The starting design is a nanobody that has no reliably modelled position on its target, a DUF3768 domain-containing protein from Alphaproteobacteria.

Starting nanobody: EVQLVESGGGLVQPGGSLRLSCTTSTSKGRIHRMGWYRQAPGKQRELVASINDGGKATYADSMKGRFTISRDNARNTVFLEMNNLTTEDTAVYYCNALVRSRNGGPTLYWGQGTQVTVSS

Target: MDEDSVTKIRQLNDHARCNFADCQIVLTRAVQKLENLDCLFTQIQQFDVFTQANDPYGEHDFGSLRFAGETIFWKIDYYDLDRRNHSPDPSDPNVTARVLTIMLGEEY

This is the structural model for those sequences.
């Protein structure tokens, strides 16, 4: 994977997370039941704690945060347009369906 | 399977008012929450207001007192009344809905957006 592809993937992931755009956003049932979901969404949109340990390839596709006494994970997965297999090229939005999933840490 | 159609945006002078509406159509899902976000050029999409299926509203702090969200459950329509508008309210306003279908987890759906421009 060349640096231009990783940079493109990161830009697409940041766009999706920061704007909740050009991706399907899915909550687990446990997360749906939390109070103040709009505040949680804002924290995910503003997430910026990417380190070598949690983001070793620089794609910005995963993060963990604390909310309402819970550990929350968010994660972007890259599927083909039928959502049956991995995307053939995550750097190309024309062949990729992005899904951002919000879950409790124990559900990961 | 879920479509959201916004209307009511446009050009308005500072101090003016607008009323946005958004109708959500769904054949198989239950709408848990509806609301509005907005995105100004160069900024992230941010919460304006949301309302759950019981009518409880949440507002971003900067919108309190100027904006009112309401919901017509019979038509799956959410409204945003915006008063005392300023140029800082200029943005694309997006309707959203959190919908749970029988075959999937809760999913957040978005409309295409409606432009609101506040200019003298």
């Amino acid at each position: 994977m060349d640096e231009d592809s990783v940079t493109k993937i990161r830009q697409l992931n940041d766009h999706a997370r920061c704007n909740f755009a050009d991706c399907q956003i899915v909550l687990t049932r446990a997360v749906q039941k939390l109070e103040n979901l709009d505040c949680l969404f804002t924290q995910i949109q503003q997430f910026d704690v990417f380190t070598q340990a949690n983001d070793p390839y620089g794609e910005h596709d995963f993060g963990s945060l604390r909310f309402a006494g819970e550990t929350i994970f968010w994660k972007i997965d890259y599927y083909d347009l039928d959502r049956r297999n991995h995307s053939p090229d995550p750097s190309d939005p024309n062949v990729t369906a992005r899904v951002l999933t919000i879950m409790l840490g124990e559900e990961y | 399977e879920v479509q959201l159609v916004e209307s009511g945006g446009g050009l308005v002078q500072p101090g003016g008012s607008l009323r946005l509406s958004c109708t959500t159509s769904t054949s198989k899902g239950r709408i848990h929450r509806m609301g509005w976000y907005r995105q100004a050029p160069g900024k992230q999409r941010e919460l304006v207001a949301s309302i759950n299926d019981g009518g409880k509203a949440t507002y971003a702090d900067s919108m309190k007192g100027r904006f009112t969200i309401s919901r017509d459950n019979a038509r799956n329509t959410v409204f945003l009344e915006m008063n005392n508008l300023t140029t800082e309210d200029t943005a694309v306003y997006y309707c959203n809905a959190l919908v749970r279908s029988r075959n999937g987890g809760p999913t957040l759906y978005w409309g295409q957006g409606t432009q609101v421009t506040v200019s003298s």

Every structure and binding outcome here is computed, and none comes from an experiment. Residues are numbered sequentially along each chain, not by an antibody scheme. Each candidate makes one swap in the parent sequence, the best design so far, and only a swap that improves on it is carried forward.

What happens on changing serine 50 to arginine in the binder's CDR2 loop?

Prediction: This candidate is predicted to bind more weakly. Neither version settles into a dependable pose, so no contact can explain why the long, positive side chain fares worse.

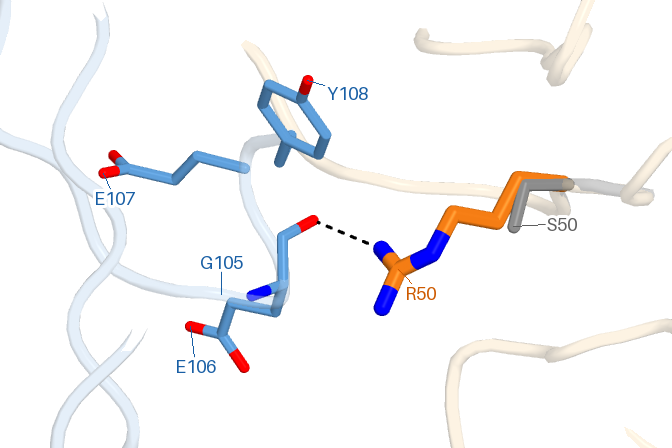
Serine 50 (gray) to arginine (orange), with the old binder laid onto the new pose near target Gly105, Glu106, Glu107 and Tyr108 (blue). Dashes in these pictures mark polar contacts in a single prediction; the text follows the consensus of the predictions, so the two can differ.

How does proline 106 to tryptophan, in CDR3, fare?

Prediction: The swap is expected to help, and it joins the parent sequence. A defined pose appears, with binder Trp106 lying against target Leu27 and Gln32 and forming a backbone-to-backbone hydrogen bond with Leu27. Tryptophan offers both a broad ring and the backbone NH that proline lacks, and either could contribute.

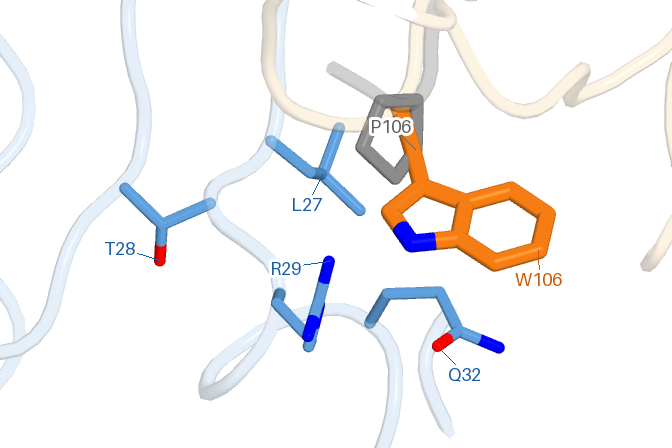
Proline 106 to tryptophan, with target Leu27, Thr28, Arg29 and Gln32.

What about histidine 32 to lysine, in CDR1?

Prediction: This is predicted to strengthen binding greatly, and it is kept. The contacts do not explain the gain: binder His32 hydrogen-bonds to target Gln32 and rests against it, whereas lysine only grazes it. The positive charge may suit a target that is acidic overall.

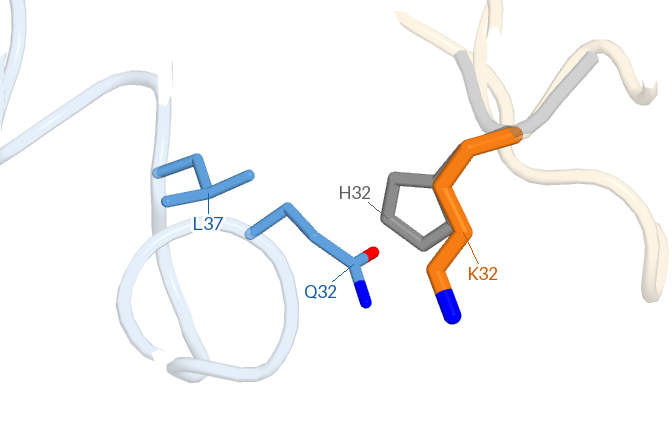
Histidine 32 to lysine, with target Gln32 and Leu37.

Back in CDR3, what does leucine 108 to phenylalanine do?

Prediction: It is predicted to be very damaging. Binder Leu108 sits against Ile25 in a target strand, their backbones joined by a hydrogen bond. With phenylalanine the whole pose becomes uncertain, perhaps because the larger, rigid ring cannot fit while the backbones stay paired.

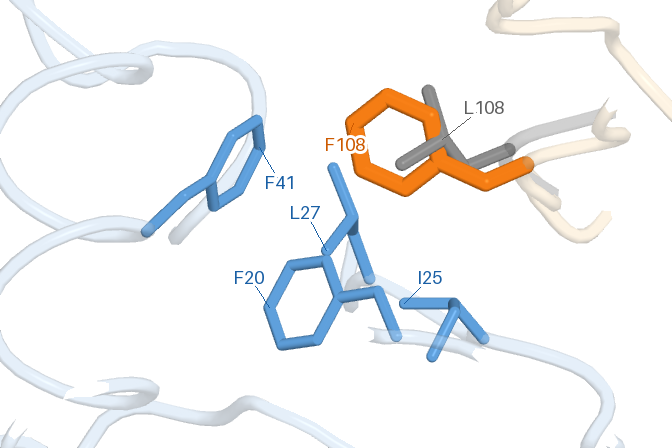
Leucine 108 to phenylalanine, with target Phe20, Ile25, Leu27 and Phe41.

How does CDR1 respond to a swap of lysine 32 to leucine?

Prediction: The candidate is predicted to bind far more weakly. Binder Lys32 hardly reaches target Gln32, yet with leucine there is no clear placement at all. Since lysine outperforms both histidine and leucine, its charge may matter more than any direct contact.

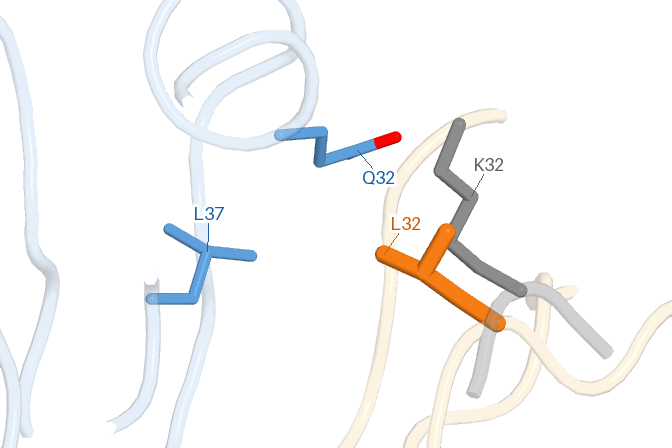
Lysine 32 to leucine, with target Gln32 and Leu37.

What follows from tryptophan 106 to arginine?

Prediction: This is expected to hurt badly. Binder Arg106 retains the backbone bond to target Leu27 and touches Leu27, Arg29 and Gln32, but it brings a positive charge next to Arg29. Repulsion or loss of the ring may outweigh two changes elsewhere: binder Trp110 gains a hydrogen bond to the backbone of target Phe20, and binder Arg100 is no longer close to Arg29.

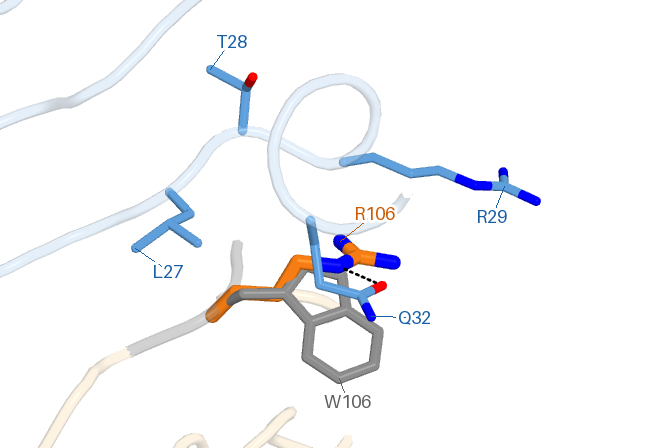
Tryptophan 106 to arginine, with target Leu27, Thr28, Arg29 and Gln32.

In CDR2, what is the effect of serine 50 to asparagine?

Prediction: The swap is predicted to weaken binding sharply. In the parent sequence, binder Ser50 hydrogen-bonds to Asp38 on a target helix, while the candidate cannot be placed with confidence. Asparagine can also donate hydrogen bonds, so its extra bulk is a possible cause.

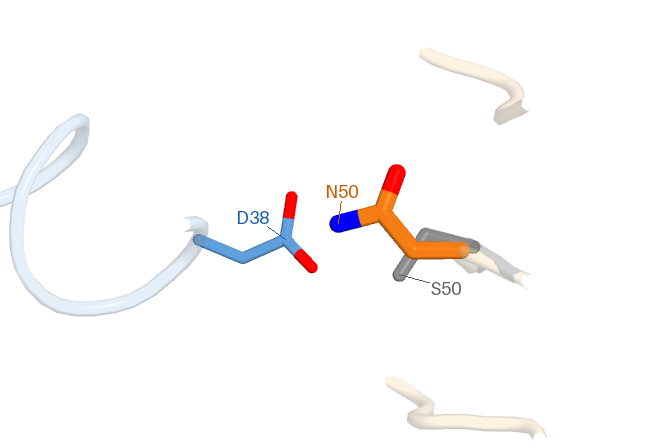
Serine 50 to asparagine, with the candidate laid onto the earlier pose near target Asp38.

What comes of threonine 107 to valine, in CDR3?

Prediction: It is predicted to be advantageous and is carried forward. Both side chains rest against target Gln24, and binder Trp110 gains a hydrogen bond to the backbone of target Phe20. Valine keeps threonine's branched shape with a methyl in place of the hydroxyl, which may seat this stretch better along the target strand.

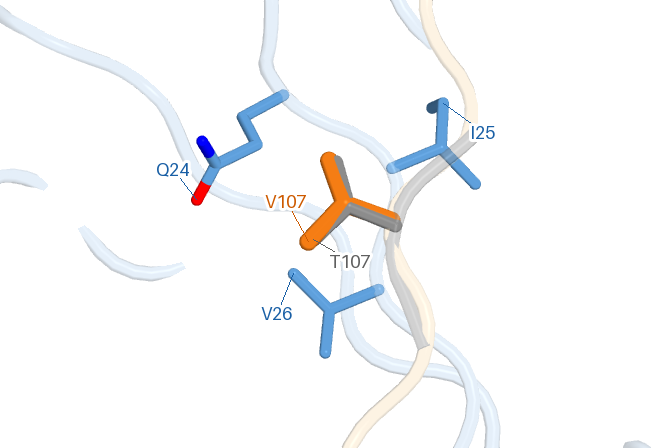
Threonine 107 to valine, with target Gln24, Ile25 and Val26.

How does threonine 58 to aspartate, in CDR2, compare?

Prediction: This swap is predicted to be harmful. Binder Thr58 only brushes target Asp38, and aspartate puts a second negative charge beside it. The two carboxylates probably repel.

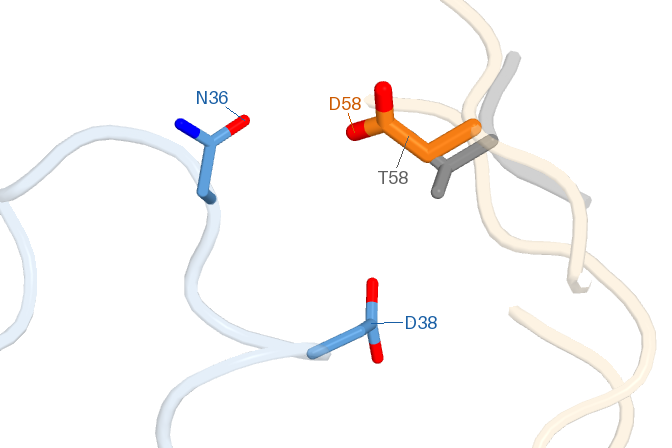
Threonine 58 to aspartate, with target Asn36 and Asp38.

What about leucine 98 to isoleucine, in CDR3?

Prediction: Weaker binding is expected. Binder Leu98 leans on target Leu27, whereas isoleucine meets target Phe41 instead. The two side chains are equal in size but branch at different points, which suggests that shape matters here.

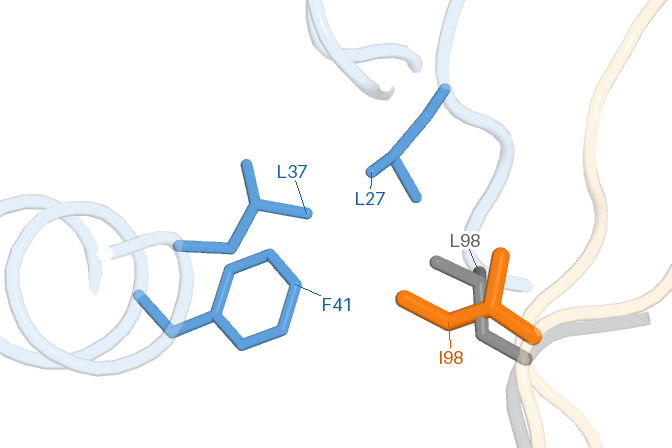
Leucine 98 to isoleucine, with target Leu27, Leu37 and Phe41.

And leucine 98 to valine?

Prediction: This candidate is predicted to bind much more weakly. Valine gives up the contact with target Leu27 and finds no lasting replacement. It is probably too short to reach this hydrophobic surface.

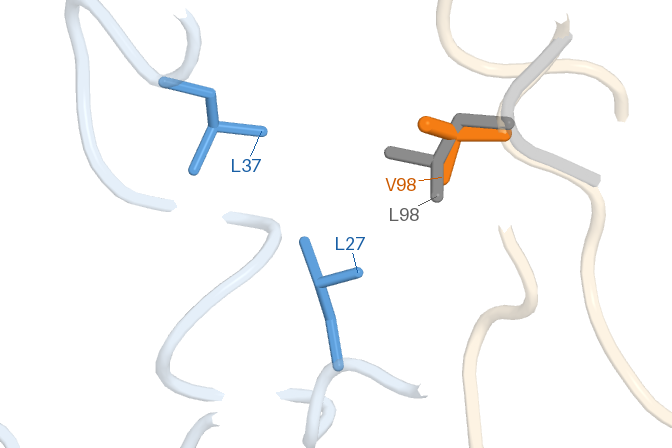
Leucine 98 to valine, with target Leu27 and Leu37.

With Val107 now in the parent sequence, how does tryptophan 106 to arginine fare?

Prediction: Again it is predicted to be very damaging. Arginine keeps the backbone bond to target Leu27 and adds a hydrogen bond to target Gln32, but it still lies beside the target's positive Arg29. Binder Leu108 also loses contact with target Phe20. An extra hydrogen bond does not guarantee a better design.

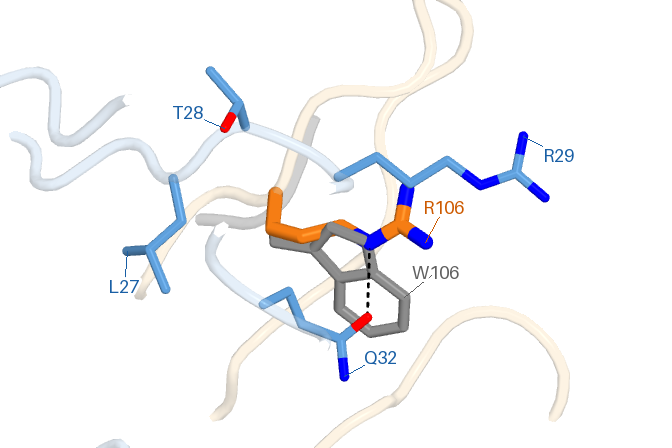
Tryptophan 106 to arginine in the Val107 binder, with target Leu27, Thr28, Arg29 and Gln32.

What does serine 50 to asparagine do in this same parent sequence?

Prediction: It is expected to hurt greatly. This time asparagine preserves the hydrogen bond to target Asp38, but two others disappear, from binder Arg45 to target Asn19 and from binder Trp110 to target Phe20. Making room for the larger side chain may shift the nanobody's framework.

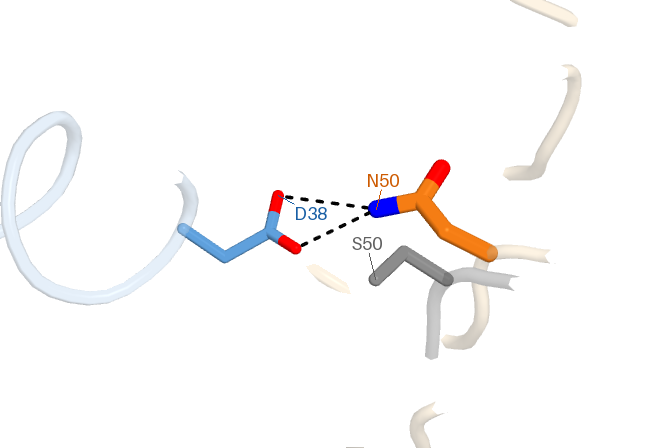
Serine 50 to asparagine in the Val107 binder, with target Asp38.

What happens in CDR1 with arginine 33 to glutamate?

Prediction: Binding is predicted to weaken severely. Binder Arg33 forms a salt bridge with target Asp38, while glutamate holds no stable contact, and the bond from binder Ser50 to Asp38 goes too. Reversing the charge probably turns attraction into repulsion.

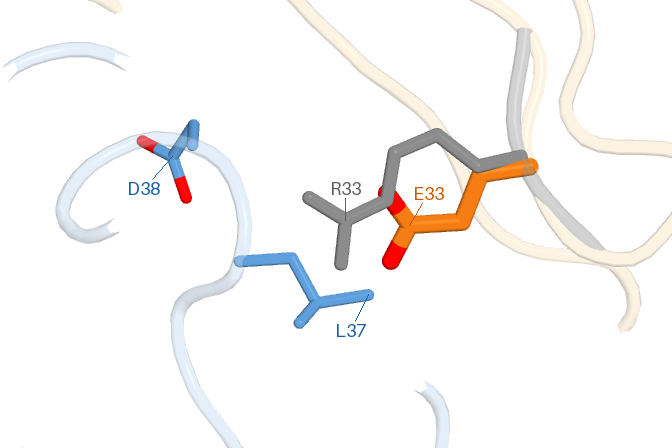
Arginine 33 to glutamate, with target Leu37 and Asp38.

How about serine 50 to aspartate?

Prediction: The swap is predicted to be very harmful. Serine's hydrogen bond to target Asp38 gives way to an unresolved pose. Aspartate normally cannot donate that bond from its side chain, and its charge probably repels Asp38.

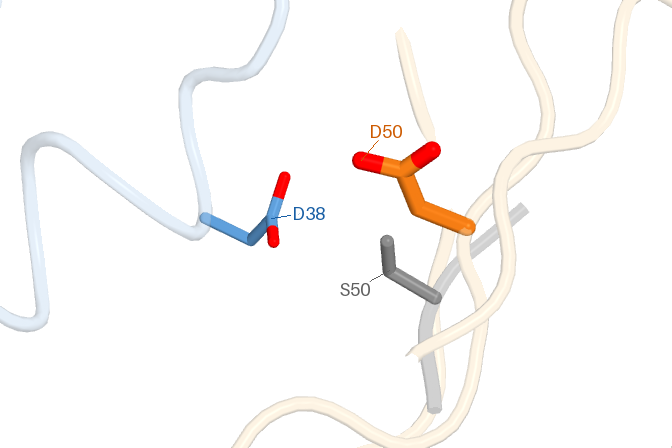
Serine 50 to aspartate, with target Asp38.

What results from threonine 58 to asparagine?

Prediction: This candidate is predicted to bind more tightly and becomes the parent sequence. A glancing contact with target Asp38 becomes a hydrogen bond. Asparagine resembles the aspartate tried here earlier in shape, so its neutral, hydrogen-donating amide is the likely advantage.

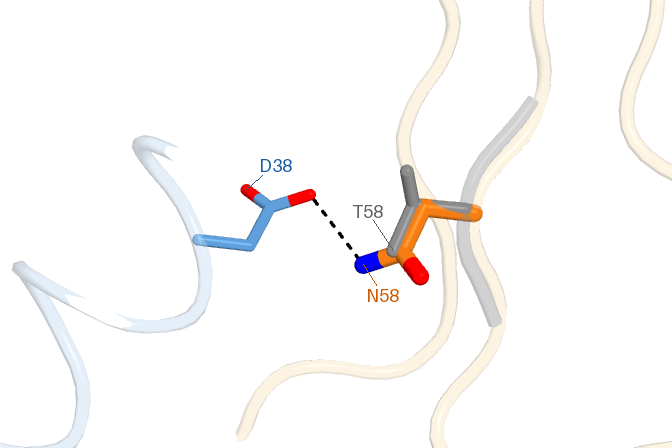
Threonine 58 to asparagine, with target Asp38.

What is the effect of arginine 33 to isoleucine?

Prediction: Far weaker binding is predicted. Isoleucine cannot form the salt bridge to target Asp38, and the binder's placement becomes unreliable. With both a neutral and an acidic replacement faring poorly, arginine's charge and reach appear to matter.

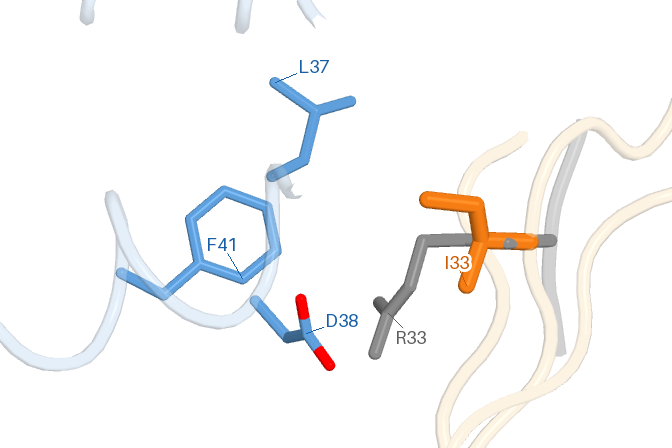
Arginine 33 to isoleucine, with target Leu37, Asp38 and Phe41.

How does tryptophan 106 to glutamate turn out?

Prediction: It is expected to hurt severely. The backbone bond to target Leu27 and the contact with target Gln32 both persist, so the local contacts explain little, although binder Arg100 now presses against the like-charged target Arg29. Since either charge at binder position 106 does badly, the aromatic surface may be what counts.

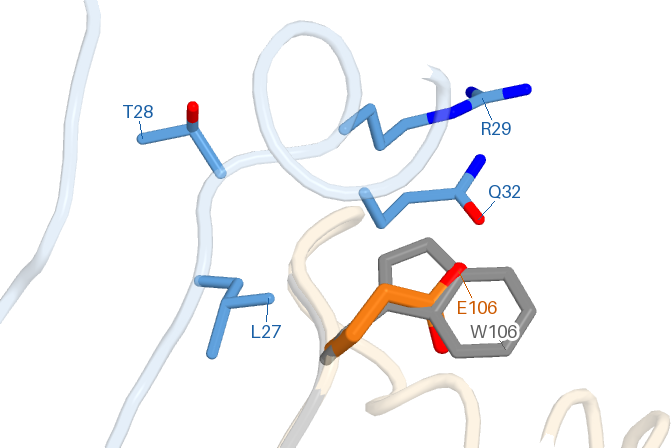
Tryptophan 106 to glutamate, with target Leu27, Thr28, Arg29 and Gln32.

The best design combines histidine 32 to lysine, threonine 58 to asparagine, proline 106 to tryptophan and threonine 107 to valine. It is predicted to bind far more tightly than the starting nanobody, through a confidently modelled interface.

Final nanobody: EVQLVESGGGLVQPGGSLRLSCTTSTSKGRIKRMGWYRQAPGKQRELVASINDGGKANYADSMKGRFTISRDNARNTVFLEMNNLTTEDTAVYYCNALVRSRNGGWVLYWGQGTQVTVSS

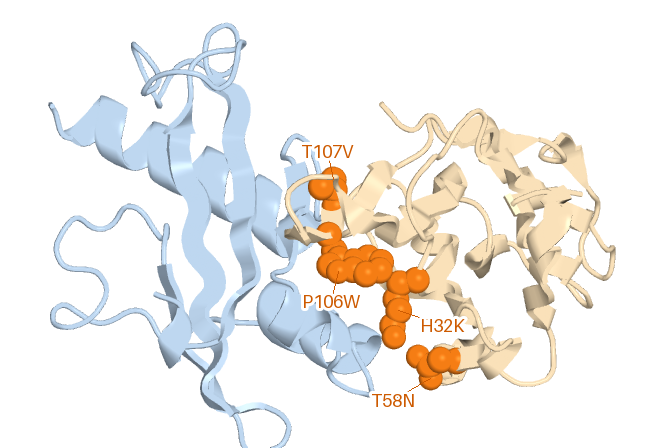
The final complex, with the target pale blue, the binder pale orange and the side chains that differ from the start as orange spheres.

The predictions favor a binder that surrounds target Asp38 with a positive charge and hydrogen-bond donors: arginine at 33 for the salt bridge, a small serine at 50 and asparagine at 58. They also favor lysine at binder position 32, although it makes little direct contact.

Along the target strand from Gln24 to Leu27, they favor a CDR3 that pairs backbone to backbone through positions 106 and 108 and carries hydrophobic side chains of particular shapes. Binder Trp106 lies against target Gln32, Val107 against Gln24, Leu108 against Ile25 and Leu98 against Leu27. The binder's framework adds contacts that no swap tests: Gln44 with target Cys18, Arg45 with Asn19 and Gln45, Leu47 with Asp38, and Trp110 with Phe20.

The predictions argue against acidic side chains facing target Asp38. In the binder, they also disfavor bulkier residues at 50, aliphatic replacements at 32 or 33, either charge at 106, isoleucine or valine at 98, and phenylalanine at 108.